# Mutating a nanobody against a Microbulbifer DUF2383 protein

A glutamate juts from a helix of this DUF2383 domain-containing protein from Microbulbifer, offering hydrogen bonds amid greasy side chains. Our starting binder, a 126-residue nanobody, meets it with the backbone of CDR3, its third binding loop.

Target sequence: MTLMRSDRQVALRDLHLAMQESADLYQCTAEFLQDSAASKICNTLANERLRLAEQLEQEIRAEGELPSEPDRDKEAIEELQQRLETLFTEDQVAGVMGHRLEAERGMQAFLHNEDLSVLEEESSSLLAECRGAVDGAINRLVEFLGEP

Starting nanobody: EVQLQASGGGLVQAGGSLRLSCAASGRSLSNRAVAWFRQAPGKEREFVTAISAWYDITSYTDSVKGRFTISRDNAKNTVYLEMNSLKPEDTAVYYCATNGGGLYGGLSKEDNYNYWGQGTQVTVSS

The predicted pose of the binder on its target:
């Protein structure tokens, strides 16, 4: 590895990429599903994740770096849609939204990794906003799926 | 912190096969993208293949499509690269890399990966 970054710079970039990817996956899920209630939830969550990503971009720039811009790779988007079609042939809405719930639970665990603890010193408010957004998404998805 | 160990390289005749492993310690590779990059002598490091954090979306550089296969085994915390129909042009040091979490787009961008393993040498003779 030839690029030298501080622990804070790595953490900001990791969190930024996580928020951007979450937004992209929610947008792709909304487009895949033909259910207006599920699509509305996914689009709302996508927009929330984009706003958090924009805030992280500002902090990355304040560190003297340029944020990574994930170009939506057309091939990757098409492969995502094909994978969803292959994996969820029955009860697509419940299946896909359940998978999104498991993804948010993984994100919740990621947001509490020691790798991000450096952000609690100078970016604690933004990290807390990310954690709150993920907690809210989990609650919303659990309610949608009718899980206890 | 995640620590990656690339292994499985060696010397092989053209047309042969090798399987590379990228094993992680310290942190799980679950929900992380993993990529393979390679650097041939006198050349810049280039993207080979990656597997996304979610749904195991795969991406391959054109020169390896149909010959190389990336796969993930979360139970073993390991990503594999199966290389078939090897050519002398595949000779390089192969590096595996991962990120902090997420990523399905931009899989070929080196800057999206902050954690890199030591390389493993692959040499393909005529």
């Amino acid at each position: 590895m030839t690029l030298m970054r501080s622990d804070r710079q790595v953490a900001l970039r990791d969190l930024h990429l996580a928020m951007q990817e979450s937004a992209d996956l929610y947008q792709c899920t909304a487009e895949f599903l033909q259910d207006s209630a599920a699509s509305k939830i996914c689009n709302t969550l996508a927009n929330e994740r984009l706003r958090l990503a924009e805030q992280l971009e500002q902090e990355i720039r304040a560190e003297g770096e340029l944020p990574s811009e994930p170009d939506r790779d057309k091939e990757a988007i098409e492969e995502l849609q094909q994978r969803l079609e292959t994996l969820f042939t029955e009860d697509q809405v419940a299946g896909v939204m359940g998978h999104r719930l498991e993804a948010e639970r993984g994100m919740q665990a990621f947001l509490h990794n020691e790798d991000l603890s450096v952000l609690e010193e100078e970016s604690s408010s933004l990290l807390a906003e990310c954690r709150g957004a993920v907690d809210g998404a989990i609650n919303r998805l659990v309610e949608f799926l009718g899980e206890p | 912190e995640v620590q990656l160990q690339a292994s499985g390289g060696g010397l092989v005749q053209a047309g042969g096969s090798l399987r590379l492993s990228c094993a992680a310690s310290g942190r799980s590779l679950s929900n992380r993208a993993v990529a393979w990059f390679r650097q041939a002598p006198g050349k810049e490091r280039e993207f080979v293949t990656a597997i996304s954090a979610w749904y195991d979306i795969t991406s391959y550089t054109d020169s390896v499509k149909g010959r190389f296969t990336i796969s993930r085994d979360n139970a073993k915390n390991t990503v594999y690269l199966e290389m078939n129909s090897l050519k002398p042009e595949d000779t390089a040091v192969y590096y595996c890399a991962t990120n902090g979490g997420g990523l399905y787009g931009g899989l070929s961008k080196e800057d999206n990966y902050n954690y890199w393993g030591q390389g493993t040498q692959v040499t393909v003779s005529s």

That glutamate is target E21, with numbering sequential along each chain. Every structure and outcome here is computed, not measured. Each design mutates the best one so far, called the parent.

## N31F, R32Y and D111Y

Binder N31 and R32 only graze the target, while D111 salt-bridges target R5 and R13. How do three aromatic replacements affect binding?

Prediction: Binding improves greatly, and this becomes the parent. In a shifted pose, F31 packs against target A109, F110 and N113, while Y32 meets target D14 and F110 and hydrogen-bonds to D115. Y111 rests on target R13. Covering F110 plausibly helps, though no mutation is tested alone.

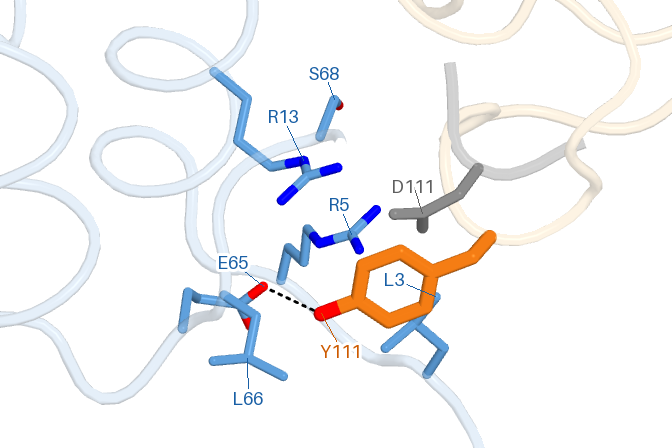
D111Y, with the old side chain gray, the new one orange, and target residues including R5, R13 and E65 blue. Only one of the repeated predictions is pictured each time, with dashes for its possible hydrogen bonds; the description keeps to bonds found in a majority of the models.

## W54V, S59Y and Y111W

Binder W54 lies against target E21 and M107, S59 hydrogen-bonds to target D73, and Y111 contacts target R5, R13 and E65. Do these mutations make a better binder?

Prediction: No, a far worse one, with no reliable pose. Valine may leave a hollow where tryptophan sat.

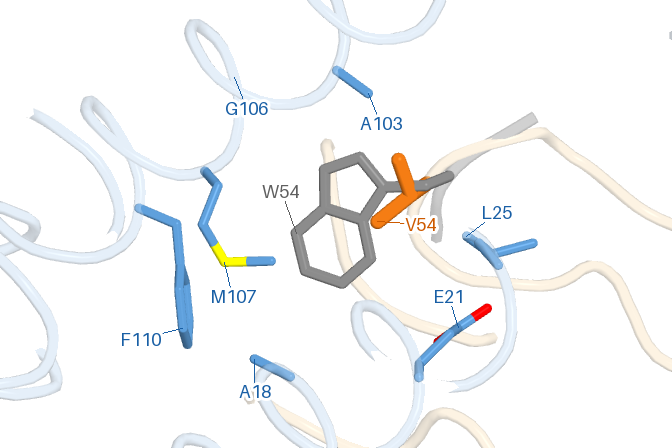
W54V overlaid on the parent's pose, near target E21, M107 and F110.

## W54L, D56R and Y104F

Binder W54 touches target E21 and M107, D56 has a backbone hydrogen bond with target R83, and Y104 contacts target D24, D71, R72 and I77. Would this design outcompete the parent?

Prediction: It would plausibly lose badly. No convincing pose emerges, though repulsion between binder R56 and target R83 could contribute.

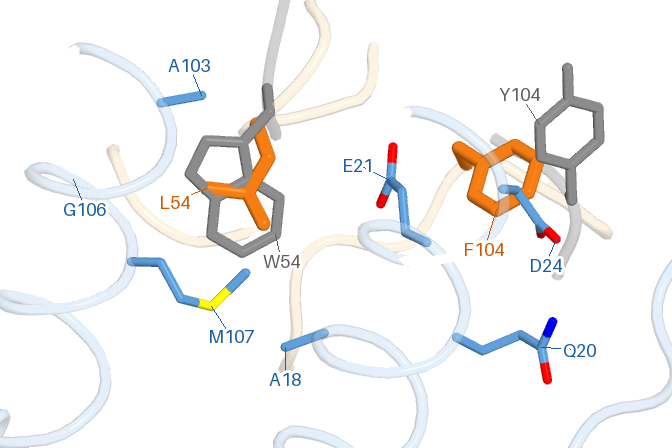
Y104F and W54L overlaid on the parent's pose, near target E21, D24 and M107.

## N112E

In CDR3, N112 hydrogen-bonds to target R13 and S68. Is the binder stronger with glutamate here?

Prediction: Yes, much stronger, and N112E is carried forward. E112 keeps the bond to target S68 and forms a salt bridge with R13. Pairing opposite charges is the likely benefit.

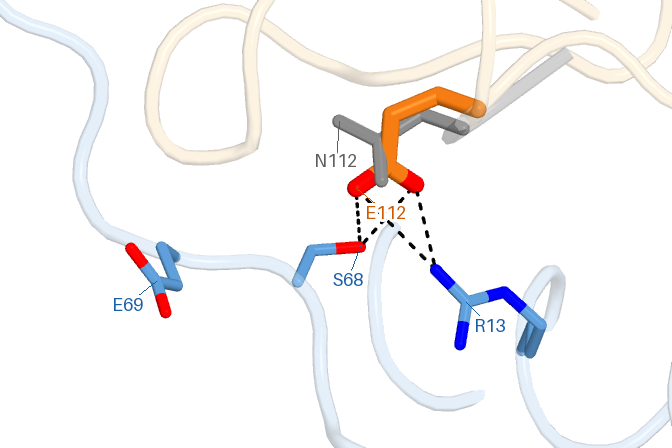
N112E beside target R13, S68 and E69.

## F31Q, Y55F and K109H

Binder F31 covers the target's F110 patch, Y55 hydrogen-bonds to target R100, and K109 brushes target D71. Do these mutations raise, lower or preserve binding?

Prediction: They lower it sharply. The pose moves, Q31 trades the patch for target G106, and F55 loses the bond to target R100. H109 has no lasting contact. Losing either the ring at 31 or the hydroxyl at 55 could be responsible.

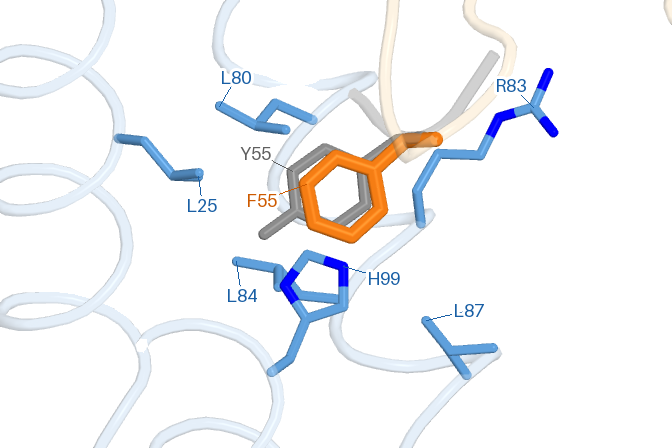
Y55F near target L80, R83 and H99, with the parent overlaid on the new pose.

## F31N, W54Y and N114H

Binder F31 and W54 share target F110, and W54 also hydrogen-bonds to target E21. N114 contacts target R5 and V10. What happens to binding?

Prediction: It suffers badly. H114 gains a bond to target D14, but the pose shifts and binder residues 31, 32 and 54 all lose their packing against target F110, a likely cost.

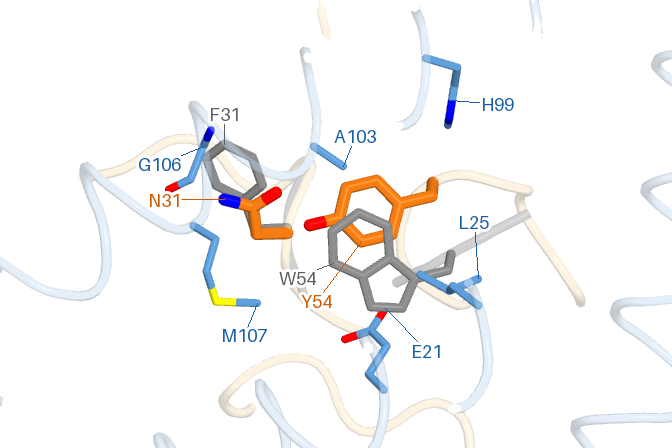
W54Y and F31N near target E21, G106 and M107, with the parent overlaid on the new pose.

## Y55R, L103F and G105L

Binder Y55 nestles among target L25, H99, R100 and A103. L103 contacts target E21, and G105 skims target L17 and a nearby loop. Is this a better binder?

Prediction: No, a much worse one. F103 and L105 add packing, and R55 salt-bridges target E102, but it leaves the tyrosine's niche and sits near target R83. Repulsion there may outweigh the gains.

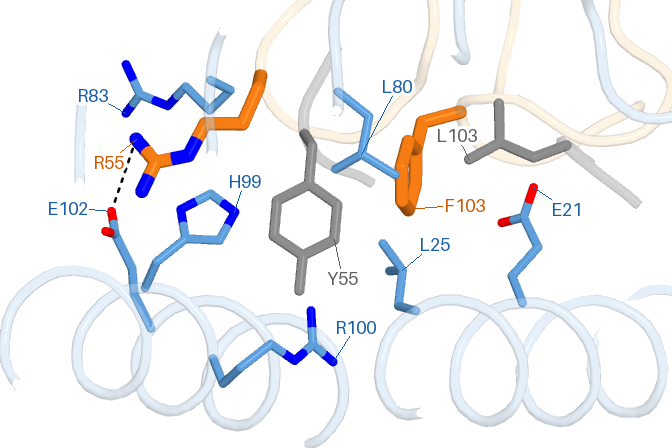
Y55R and L103F among target E21, L25, R83 and E102.

## Y32R, W54Y and L103G

Binder Y32 lies against target D14 and F110, while W54 and L103 both touch target E21. Would this design beat the parent to the target?

Prediction: Plausibly it would lose by a wide margin. In an altered pose, R32 only grazes target N113, Y54 leaves target F110, and G103 keeps just its backbone bond. Binder R27 also loses its salt bridges to target D14 and D115, suggesting a loosened CDR1.

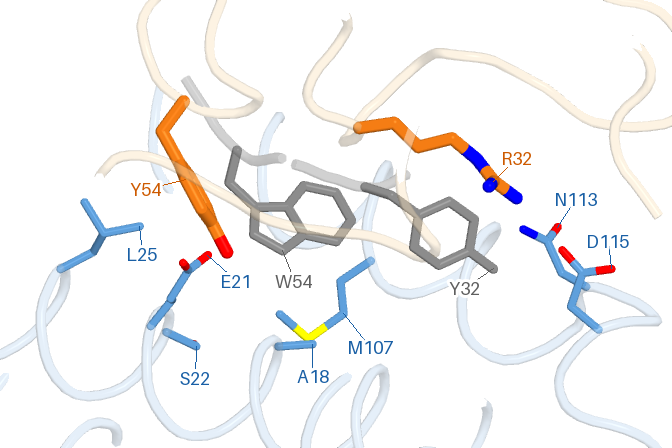
W54Y and Y32R with target E21, L25, N113 and D115.

## F31Y, D56I and G106K

Binder F31 sits on the target's F110 patch, D56 lightly touches target E79 and R83, and G106 brushes target D71. Is this design stronger than the parent?

Prediction: No, far weaker. Y31 keeps the patch and K106 reaches target S68 and E69, but backbone hydrogen bonds to target R83 and D71 disappear. Distorted binder loops may be the cause.

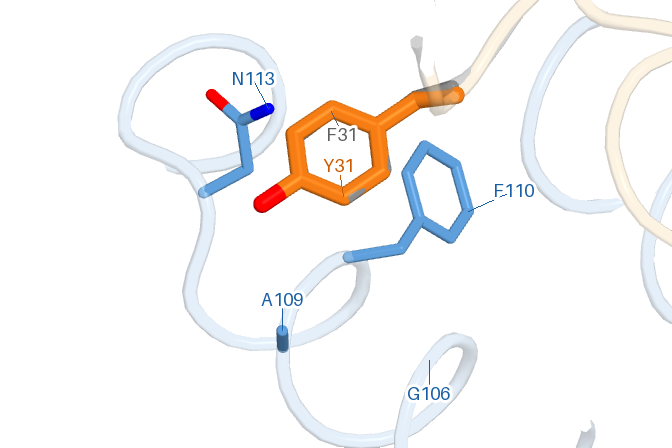
F31Y against target G106, A109, F110 and N113.

## L107D

In CDR3, L107 makes no consistent target contact. Does aspartate raise, lower or preserve binding?

Prediction: It lowers it. D107 sits against target D71, which loses its backbone bond to binder Y104. The two acids probably repel each other.

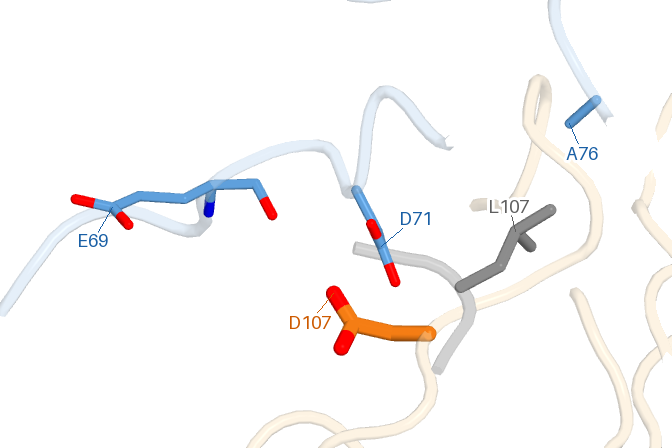
L107D near target E69, D71 and A76.

## T58A

In CDR2, T58 has a backbone hydrogen bond with target E79. What does alanine do to binding?

Prediction: Binding is essentially unaltered, and the parent stays. A58 hardly reaches target E79, suggesting that this bond contributes little.

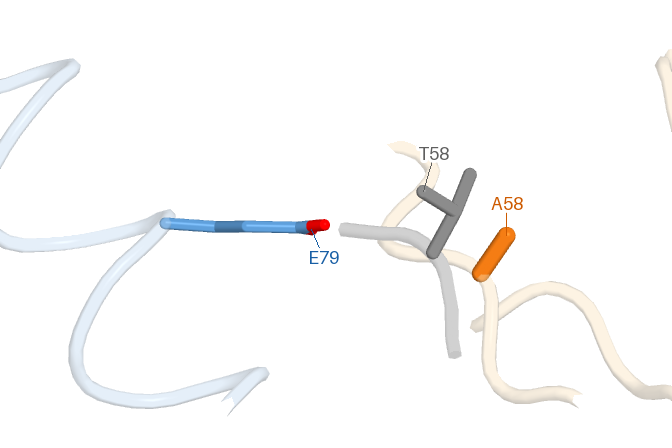
T58A beside target E79.

## Y32V, G102D and L103D

Binder Y32 packs against target D14 and F110, G102 grazes target L17 and E21, and L103 bonds to E21 through its backbone. Do these mutations improve the binder?

Prediction: No, they make it far worse, and it cannot be placed with confidence. Two new acids near target E21 are plausible culprits, as is the lost ring.

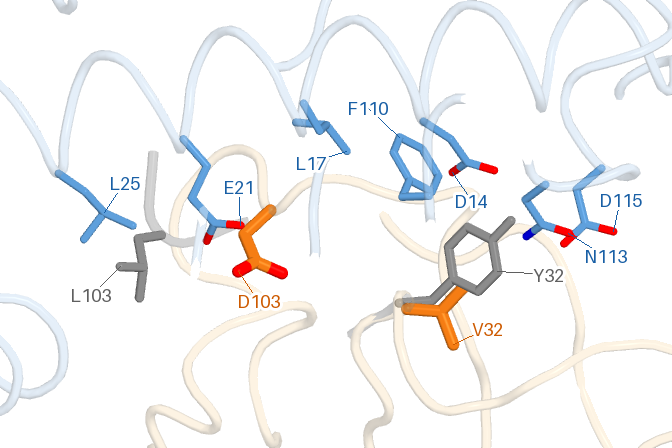
Y32V and L103D overlaid on the parent's pose, near target D14, E21 and F110.

## A53K, I57E and G102L

Binder A53 has no regular partner, I57 rests on target A76, E79 and L80, and G102 skims target L17 and E21. Would this design outcompete the parent?

Prediction: No, it would probably fall far behind. There is no trustworthy pose to explain why, though E57 may be repelled by target E79.

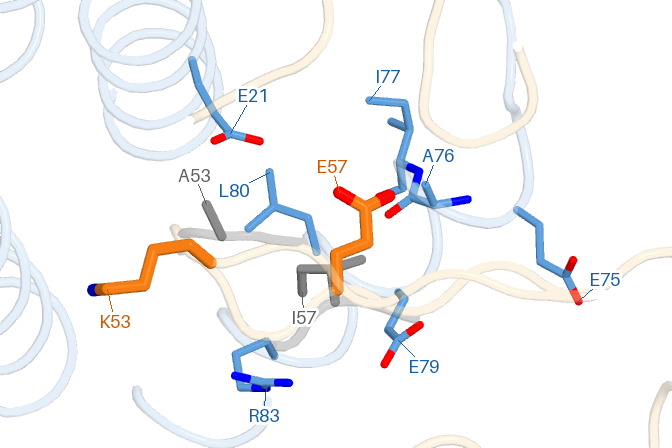
I57E and A53K overlaid on the parent's pose, near target A76, E79 and L80.

## G102F, L103Q and Y115F

Binder G102 and L103 lie by target E21, and Y115 touches target V10. Is this a stronger binder?

Prediction: No, a weaker one. Q103 hydrogen-bonds to target R100, and F115 stays on target V10. As the pose shifts, F102 takes over target M107 and F110 from binder W54, so the new ring may merely displace existing packing.

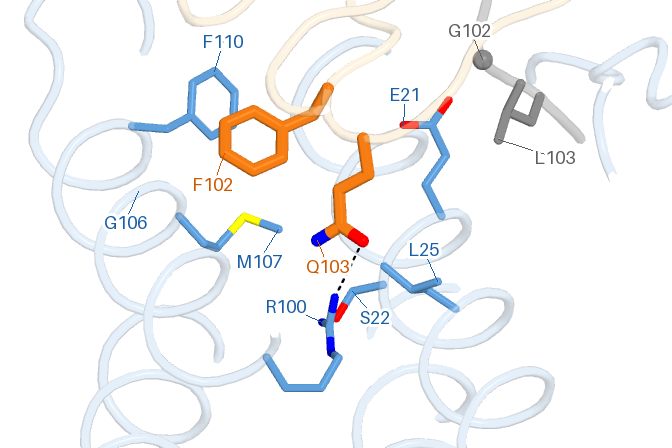
L103Q and G102F near target E21, R100 and F110, with the parent overlaid on the new pose.

## W54Y, I57L and N114H

Binder W54 spans target E21, G106, M107 and F110. I57 meets target A76, E79 and L80, and N114 contacts target R5 and V10. Does binding rise, fall or hold?

Prediction: It rises, and all three mutations are kept. Y54 packs against target G106 and M107, L57 against E79 and L80, and H114 against R5 and V10. These contacts do not clearly explain the gain. W54Y and N114H fare badly alongside F31N, so keeping F31, adding L57, or both likely makes the difference.

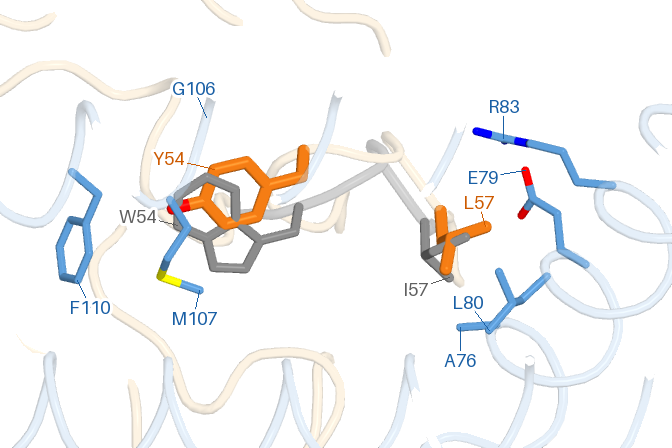
W54Y and I57L with target E79, L80, G106 and M107.

## The resulting nanobody

The best design carries N31F, R32Y, W54Y, I57L, D111Y, N112E and N114H, and is predicted to bind far better than the start, with a confidently modelled interface.

Final sequence: EVQLQASGGGLVQAGGSLRLSCAASGRSLSFYAVAWFRQAPGKEREFVTAISAYYDLTSYTDSVKGRFTISRDNAKNTVYLEMNSLKPEDTAVYYCATNGGGLYGGLSKEYEYHYWGQGTQVTVSS

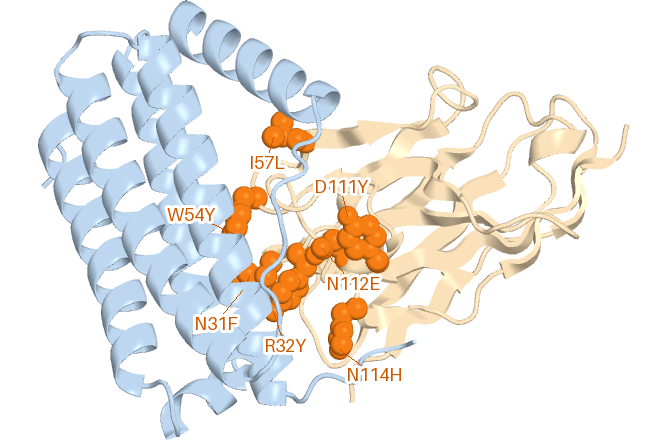
The final complex, with the target pale blue, the binder pale orange and mutated side chains as orange spheres.

## What this target wants

The predictions favor glutamate at binder position 112, facing target R13, the only gain traced to a single mutation. From grouped mutations, they also favor F31 and Y32 over target F110, an aromatic at 54 against target M107, tyrosine at 55 by target H99 and R100, and an aliphatic side chain at 57 on target L80. In CDR3, the favored designs keep L103 against target E21, Y104 backbone-bonded to target D71, and the surrounding glycines.

The predictions argue against an acid at binder 107, beside target D71. More tentatively, they discourage acids facing target E21 or E79, positive charges near target R83, and stripping the rings from CDR1.